# Side-chain changes in a minibinder designed against flavodoxin

The target is flavodoxin from Eubacteriales.

Target sequence: MEEKSKIAIIYKSKYGTTKKYAGWIAIKLDADLYEISDITSGDLPDYDTIIFGSSLYAEKIRGINFITRNYEKIKNKNIIVFVVGLSENKNSTIDKVIESNFSEDFSNHVKLFYFRGALDYKNLGLLDKIMIKGLKKVLENKRLEELDEYNKFLLKNFYTMIDFTDKNSVIDIVEYVNNLCAKNE

Starting binder sequence: MSPAMRRFDRLYDRIVAEAREIEASGDDDSEEVEEIVAALRRQFYRGLVRYGVSPEAFLARYL

A model of the two together, with the target as the first chain:
Amino acid sequence: MEEKSKIAIIYKSKYGTTKKYAGWIAIKLDADLYEISDITSGDLPDYDTIIFGSSLYAEKIRGINFITRNYEKIKNKNIIVFVVGLSENKNSTIDKVIESNFSEDFSNHVKLFYFRGALDYKNLGLLDKIMIKGLKKVLENKRLEELDEYNKFLLKNFYTMIDFTDKNSVIDIVEYVNNLCAKNE
Amino acid sequence: MSPAMRRFDRLYDRIVAEAREIEASGDDDSEEVEEIVAALRRQFYRGLVRYGVSPEAFLARYL
Repeated sequence: MEEKSKIAIIYKSKYGTTKKYAGWIAIKLDADLYEISDITSGDLPDYDTIIFGSSLYAEKIRGINFITRNYEKIKNKNIIVFVVGLSENKNSTIDKVIESNFSEDFSNHVKLFYFRGALDYKNLGLLDKIMIKGLKKVLENKRLEELDEYNKFLLKNFYTMIDFTDKNSVIDIVEYVNNLCAKNE
Repeated sequence: MSPAMRRFDRLYDRIVAEAREIEASGDDDSEEVEEIVAALRRQFYRGLVRYGVSPEAFLARYL
């Protein structure tokens, strides 16, 4: 059996498109796939490449402490992060996320990708009546000039399905990781 | 995770549990249920404000 670089994909999502992206990447890379609650830092040494996937709020990555707290254990491994948000990926988005979540030293060792996702309200039931109106009220209580374009988009679209998911977006991360594995041979 | 976000998550988990209990009863459109739902919506809104949870931060759980 030929020896292969071992890849772990760790994601934080139960119901969202982050889980979908993680699954698509795992199939293409033949990677082990974990939801963050199903893995511990003790498992990390078994892998040559660690891919962490989660969602953004503002410039903060949910659950990133699992990676940053273990930096000393994993700094000699390939470290890739993908983040899922609704906003268009602008050139400054990646830089802002890196600055907000990683030390200068760690940022030299991490590669970050941005994917657009979806807000899936399908299984909320009564929670639609509770959460959507509550979220809308928070935004409506802000002055109009305090609303950025993302908040204006949310106000307009709270009662519609929002889906910017693009399976083809994973091609770039898959090619990047495959190139890393080829260089190490 | 911040202490404030942990407190908000506990509040939200209770709201989810109450909403699902109402759904399990099979009567989620009566006037009594609408009063309970309105109260839960007020708790949710007040929680967002009290713990400083922006709509964007909350919605990230669904991405």

All structures and binding outcomes here are computed, with each verdict resting on a predicted interface rather than a measurement.

## p.Glu34Lys/p.Leu63Ala

In the starting design, the first parent, binder Glu34 in helix 2 forms a salt bridge with target Lys129. The binder's terminal Leu63 hydrogen-bonds through its backbone to target Thr17 and Thr18 and contacts Ser55, Gly85, Leu86 and Leu119. With both changes introduced, predicted binding declines steeply. No reliable complex emerges; charge repulsion and lost hydrophobic bulk are both plausible causes.

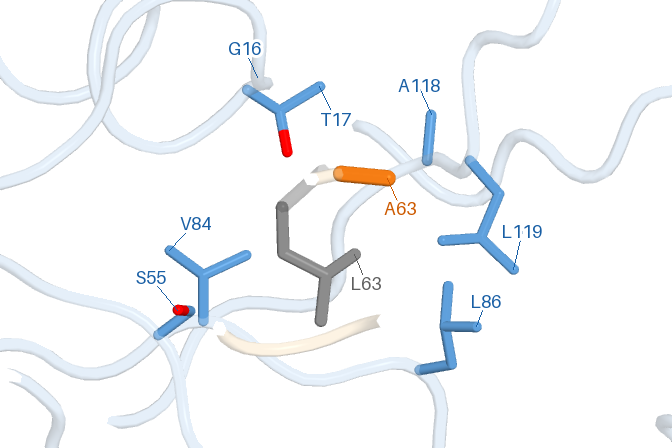
The p.Leu63Ala change, overlaid on the parent's pose near target Thr17, Leu86 and Leu119, with the old side chain gray, the new one orange and target residues blue. Throughout, dashed lines are the polar contacts of just the one model drawn; the description keeps to bonds found in a majority of the models.

## p.Val16Leu/p.Leu63Gln

Binder Val16, in helix 1, touches target Leu127, while binder Leu63 lies against target Leu86 and Leu119. Modelling suggests that this pair severely hinders recognition. The candidate cannot be placed with confidence, perhaps because leucine crowds its site or glutamine is too polar for its neighbours.

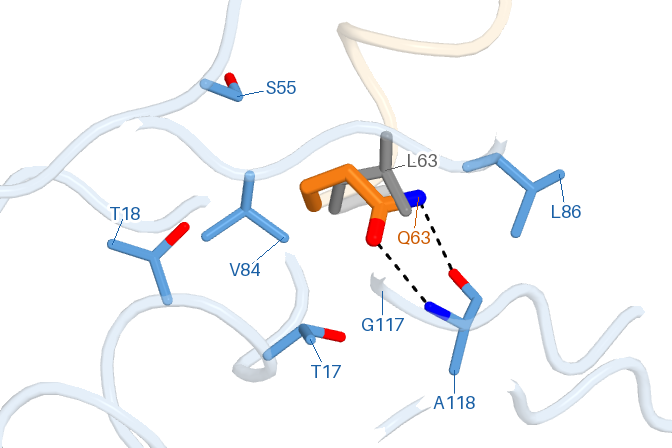
The p.Leu63Gln change near target Thr17, Thr18, Ser55 and Leu86.

## p.Glu56Trp

Binder Glu56, in helix 3, hydrogen-bonds to the backbone of target Ala58 and contacts Tyr150. The tryptophan variant shows much poorer predicted binding. Its placement is uncertain, but the bulky indole probably fits badly and cannot accept hydrogen bonds as a carboxylate does.

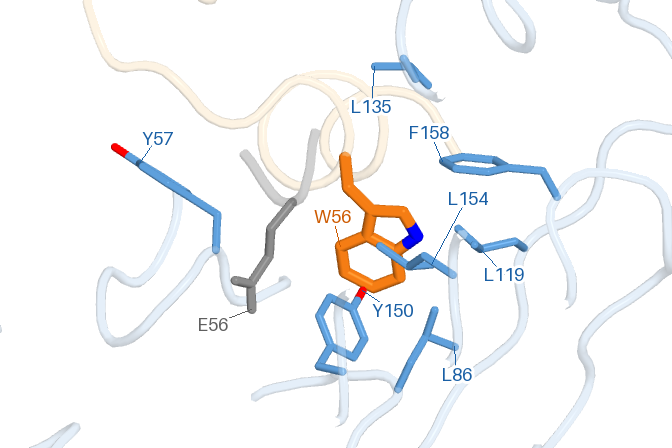
The p.Glu56Trp change, overlaid on the parent's pose near target Tyr57, Tyr150 and Leu154.

## p.Glu23Asp/p.Leu40Ala

Binder Glu23, in helix 1, touches target Leu126 and hydrogen-bonds to its backbone; binder Leu40, in helix 2, meets target Ile130. When both are shortened, predicted binding falls sharply. No dependable pose results. Aspartate may not reach the backbone, though the two effects cannot be separated.

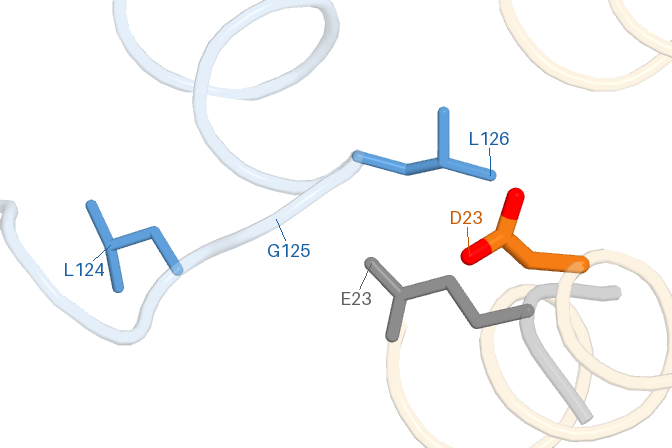
The p.Glu23Asp change, overlaid on the parent's pose near target Gly125 and Leu126.

## p.Ala57Glu/p.Leu63Phe

Binder Ala57, in helix 3, touches target Tyr57, and binder Leu63 holds the terminus against target Thr17, Thr18 and Leu86. The model suggests that this pair enhances recognition, and the candidate becomes the parent.

The binder settles into a different position. Its Glu57 has no consistent partner, while Phe63 forms a backbone hydrogen bond with target Leu86 and contacts Leu119, Asp128 and Met131. Binder Tyr12 and Asp13 now engage target Tyr57. The aromatic ring may suit its largely hydrophobic surroundings, but neither change is tested alone.

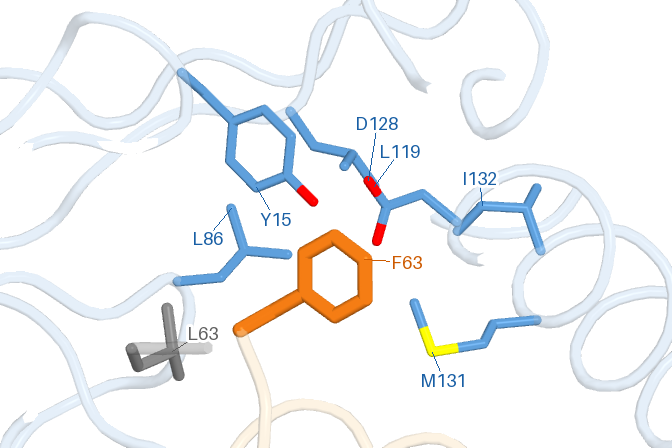
The p.Leu63Phe change near target Leu86, Leu119 and Met131, with the old binder overlaid on the new pose.

## p.Leu40Glu

Binder Leu40 still rests against target Ile130. The glutamate variant shows essentially unchanged predicted binding and is not retained. Glu40 makes no persistent target contact, suggesting that the leucine's contact is dispensable in this parent.

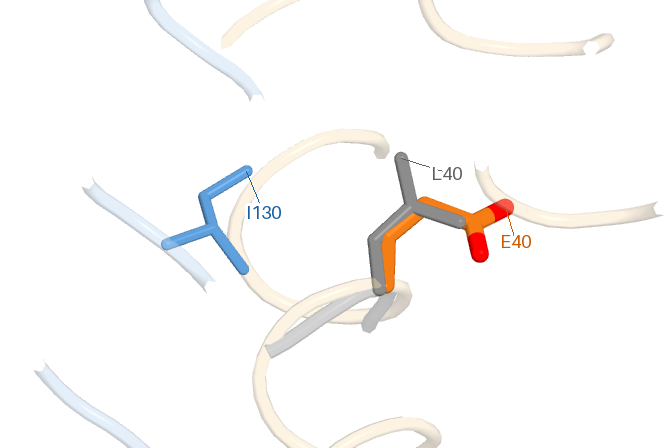
The p.Leu40Glu change beside target Ile130.

## p.Arg41Ile/p.Arg61His

Binder Arg41, in helix 2, touches target Ile130 and lies near the similarly charged Lys133. Binder Arg61, in helix 3, makes a backbone hydrogen bond with target Ala58 and a salt bridge with Glu59. With both replaced, predicted binding holds steady, and the parent stays. Ile41 contacts target Ile130 and Lys133, while His61 keeps the backbone bond and hydrogen-bonds to target Glu59. Relief of repulsion may offset the lost salt bridge.

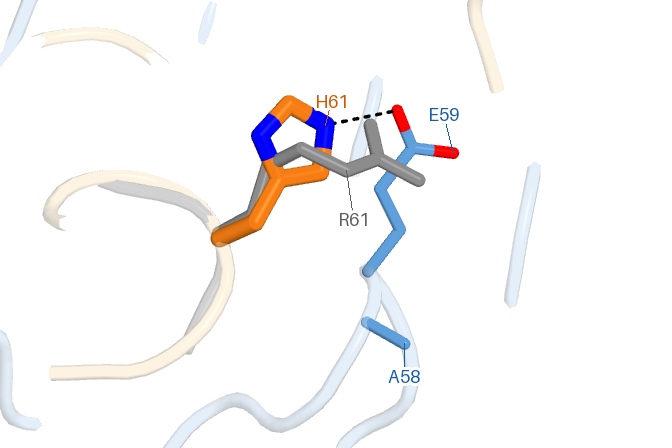
The p.Arg61His change beside target Ala58 and Glu59.

## p.Asp13Phe/p.Phe63Val

Binder Asp13, in helix 1, hydrogen-bonds to target Tyr57, and binder Phe63 reaches target Leu119, Asp128 and Met131. These changes are predicted to hinder recognition greatly. The binder moves, Phe13 finds no lasting partner, and Val63 touches only target Leu86. Losing either the hydrogen bond or the ring's reach could be responsible.

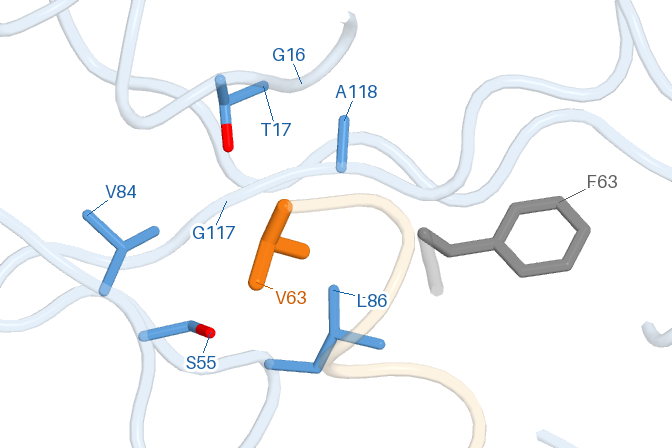
The p.Phe63Val change near target Thr17, Val84 and Leu86, with the old binder overlaid on the new pose.

## p.Leu48Met/p.Leu59Ala

Binder Leu48, in helix 2, meets target Leu135 and Val138; binder Leu59, in helix 3, sits among target Leu86, Leu135, Leu154 and Phe158. The variant shows far poorer predicted binding. Met48 preserves both contacts, whereas Ala59 merely grazes target Ser87 and Tyr150. An emptied hydrophobic pocket is the likelier cause, although the changes come together.

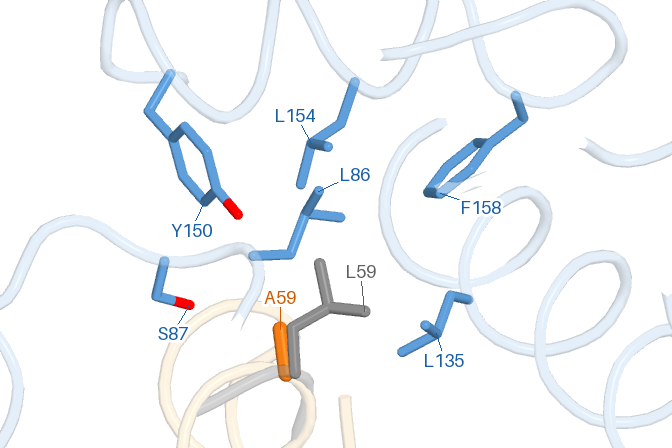
The p.Leu59Ala change among target Leu86, Leu135, Leu154 and Phe158.

## p.Asp9Phe

Binder Asp9, in helix 1, only brushes target Ala58. When phenylalanine is introduced, predicted binding declines. Phe9 lies against target Ala58, but binder Arg61 loses its packing there and binder Leu59 loses target Leu86. The ring may disturb better contacts than it supplies.

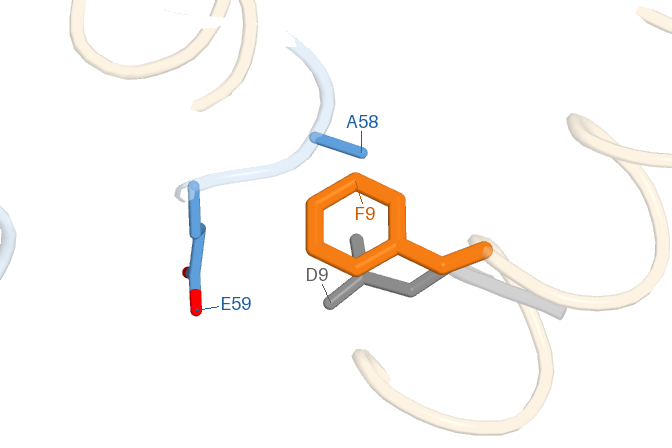
The p.Asp9Phe change beside target Ala58 and Glu59.

## p.Phe58Ala

Binder Phe58, in helix 3, presses against target Met131 and Leu135. Modelling suggests that alanine severely hinders recognition. No credible complex forms, consistent with the ring being an important hydrophobic anchor.

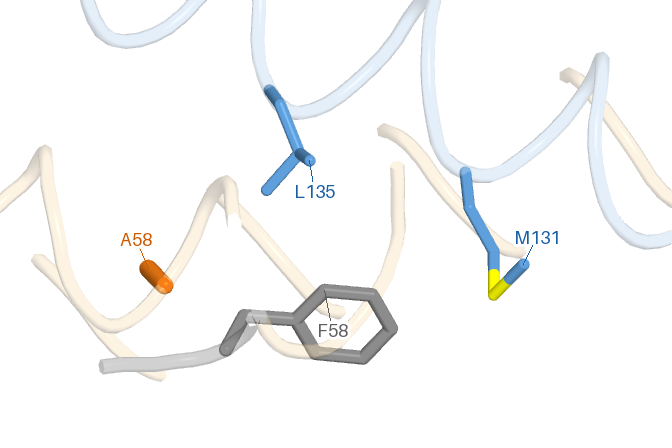
The p.Phe58Ala change, overlaid on the parent's pose beside target Met131 and Leu135.

## p.Phe58Tyr/p.Phe63Asp

Binder Phe58 and Phe63 both contact target Met131, and also reach Leu135 and Leu119, respectively. This variant shows much poorer predicted binding. Its pose is unresolved; a hydroxyl or a charge in these greasy surroundings could be costly, and tyrosine's own effect remains unknown.

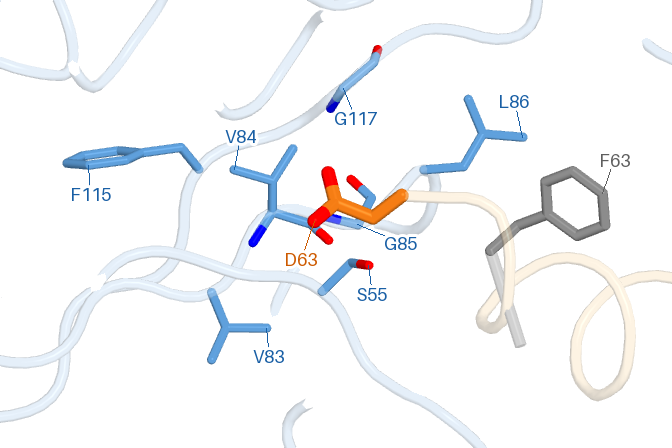
The p.Phe63Asp change, overlaid on the parent's pose near target Ser55, Val84 and Leu86.

## p.Val16Ala

Binder Val16 now touches target Tyr57 as well as Leu127. With alanine in its place, predicted binding improves, and this candidate becomes the parent. Ala16 keeps only target Leu127, while binder Phe63 gains target Ile132. A smaller side chain may let the binder seat better, which also fits the earlier loss with leucine in a paired change.

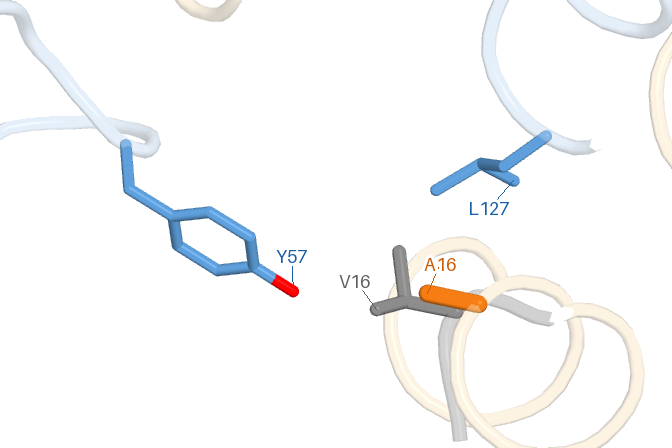
The p.Val16Ala change beside target Tyr57 and Leu127.

## p.Arg41Ser/p.Arg61His

Binder Arg41 contacts target Ile130 and Lys133, while binder Arg61 pairs with target Glu59. The model suggests that these changes hinder recognition. Ser41 hydrogen-bonds to the backbone of target Ile130 but gives up the packing, and His61 touches target Glu59 without bonding to it. Comparison with the earlier isoleucine pairing hints that binder position 41 needs nonpolar bulk, though the parents differ.

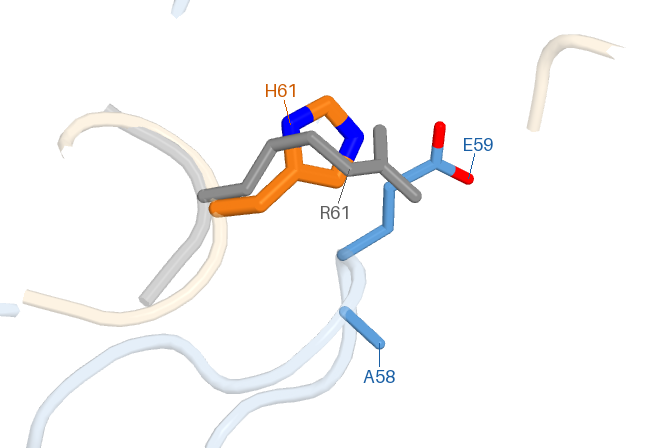
The p.Arg61His change next to target Ala58 and Glu59.

## p.Phe44Leu/p.Tyr45His

In helix 2, binder Phe44 covers target Met131, Gly134 and Leu135; binder Tyr45 contacts target Lys137 and Val138 and hydrogen-bonds to Asn141. The variant shows poorer predicted binding. Leu44 no longer reaches target Leu135, and His45 retains only target Val138. Both replacements probably cover too little of the target helix.

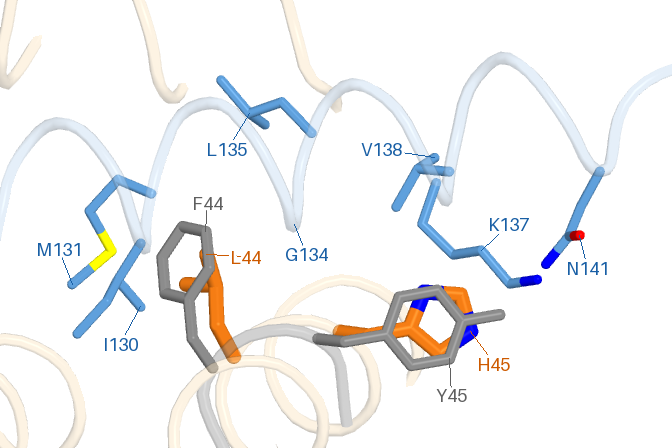
The p.Phe44Leu/p.Tyr45His changes along target Met131, Leu135, Lys137, Val138 and Asn141.

## p.Arg41Ile/p.Tyr45Lys

Binder Arg41 lies against target Ile130 and the positive Lys133, and binder Tyr45 spans target Lys137, Val138 and Asn141. When both changes enter the parent, predicted binding improves, and they are carried forward.

Ile41 touches target Ile130, Lys133 and Lys137 without charge repulsion. Lys45 loses the hydrogen bond but still contacts target Lys137 and Val138, presumably through its long aliphatic stem. Neither change can take sole credit, since isoleucine gave no net gain alongside p.Arg61His.

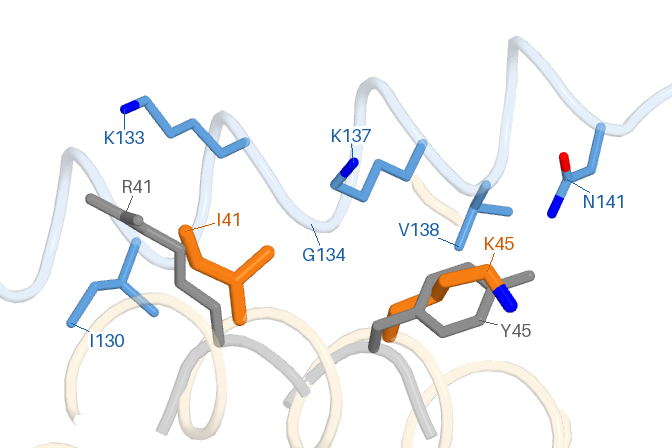
The p.Arg41Ile/p.Tyr45Lys changes along target Ile130, Lys133, Lys137 and Val138.

## p.Asp9Lys/p.Tyr62Ile

Binder Asp9 grazes target Ala58, and binder Tyr62, in helix 3, rests on target Tyr57 and Ala58. This pair is predicted to hinder recognition greatly and is not retained. Lys9 has no stable partner, Ile62 trades target Ala58 for Met131, and binder Phe44 loses target Leu135. Removing the ring may loosen the fit, but these modest differences do not fully explain so large a drop.

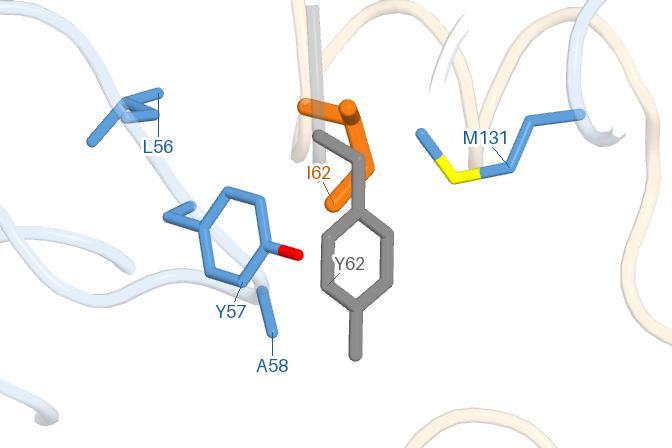
The p.Tyr62Ile change near target Tyr57, Ala58 and Met131.

## What the target asks of a binder

The best design carries p.Val16Ala/p.Arg41Ile/p.Tyr45Lys/p.Ala57Glu/p.Leu63Phe. Its interface is modelled with confidence, and its predicted binding is far better than that of the starting design.

Final binder sequence: MSPAMRRFDRLYDRIAAEAREIEASGDDDSEEVEEIVAALIRQFKRGLVRYGVSPEEFLARYF

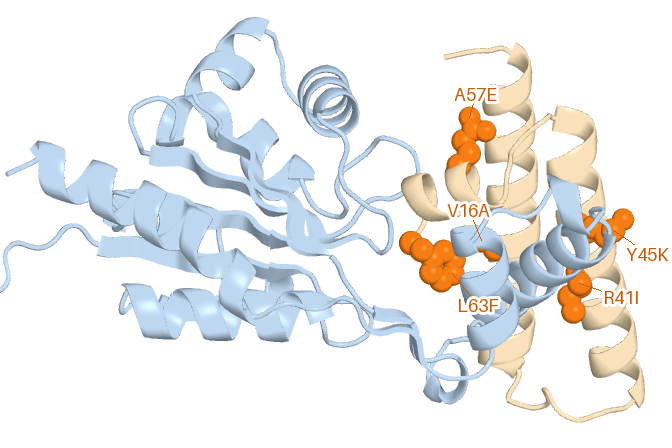
The final complex, with the target pale blue, the binder pale orange and side chains that differ from the start shown as orange spheres.

The predictions favor broad hydrophobic coverage of the target's helical face from Leu126 to Leu139 and the patch around Leu86. Binder Phe58 has the most direct support as an anchor. Paired changes also point to phenylalanine at binder positions 44 and 63, leucine at 59 and tyrosine at 62. Binder position 16 does best when small, while nonpolar Ile41 and long Lys45 together suit the target's lysine-bearing stretch. Binder position 40 tolerates a charge.

The predictions also favor keeping binder Glu56, which in the final model hydrogen-bonds to target Asn151, and, less certainly, Glu23 and Asp13 for their bonds to the target's Leu126 backbone and Tyr57. They argue against shrinking the hydrophobic anchors, making binder position 63 polar, or placing bulky rings at binder positions 9 and 56.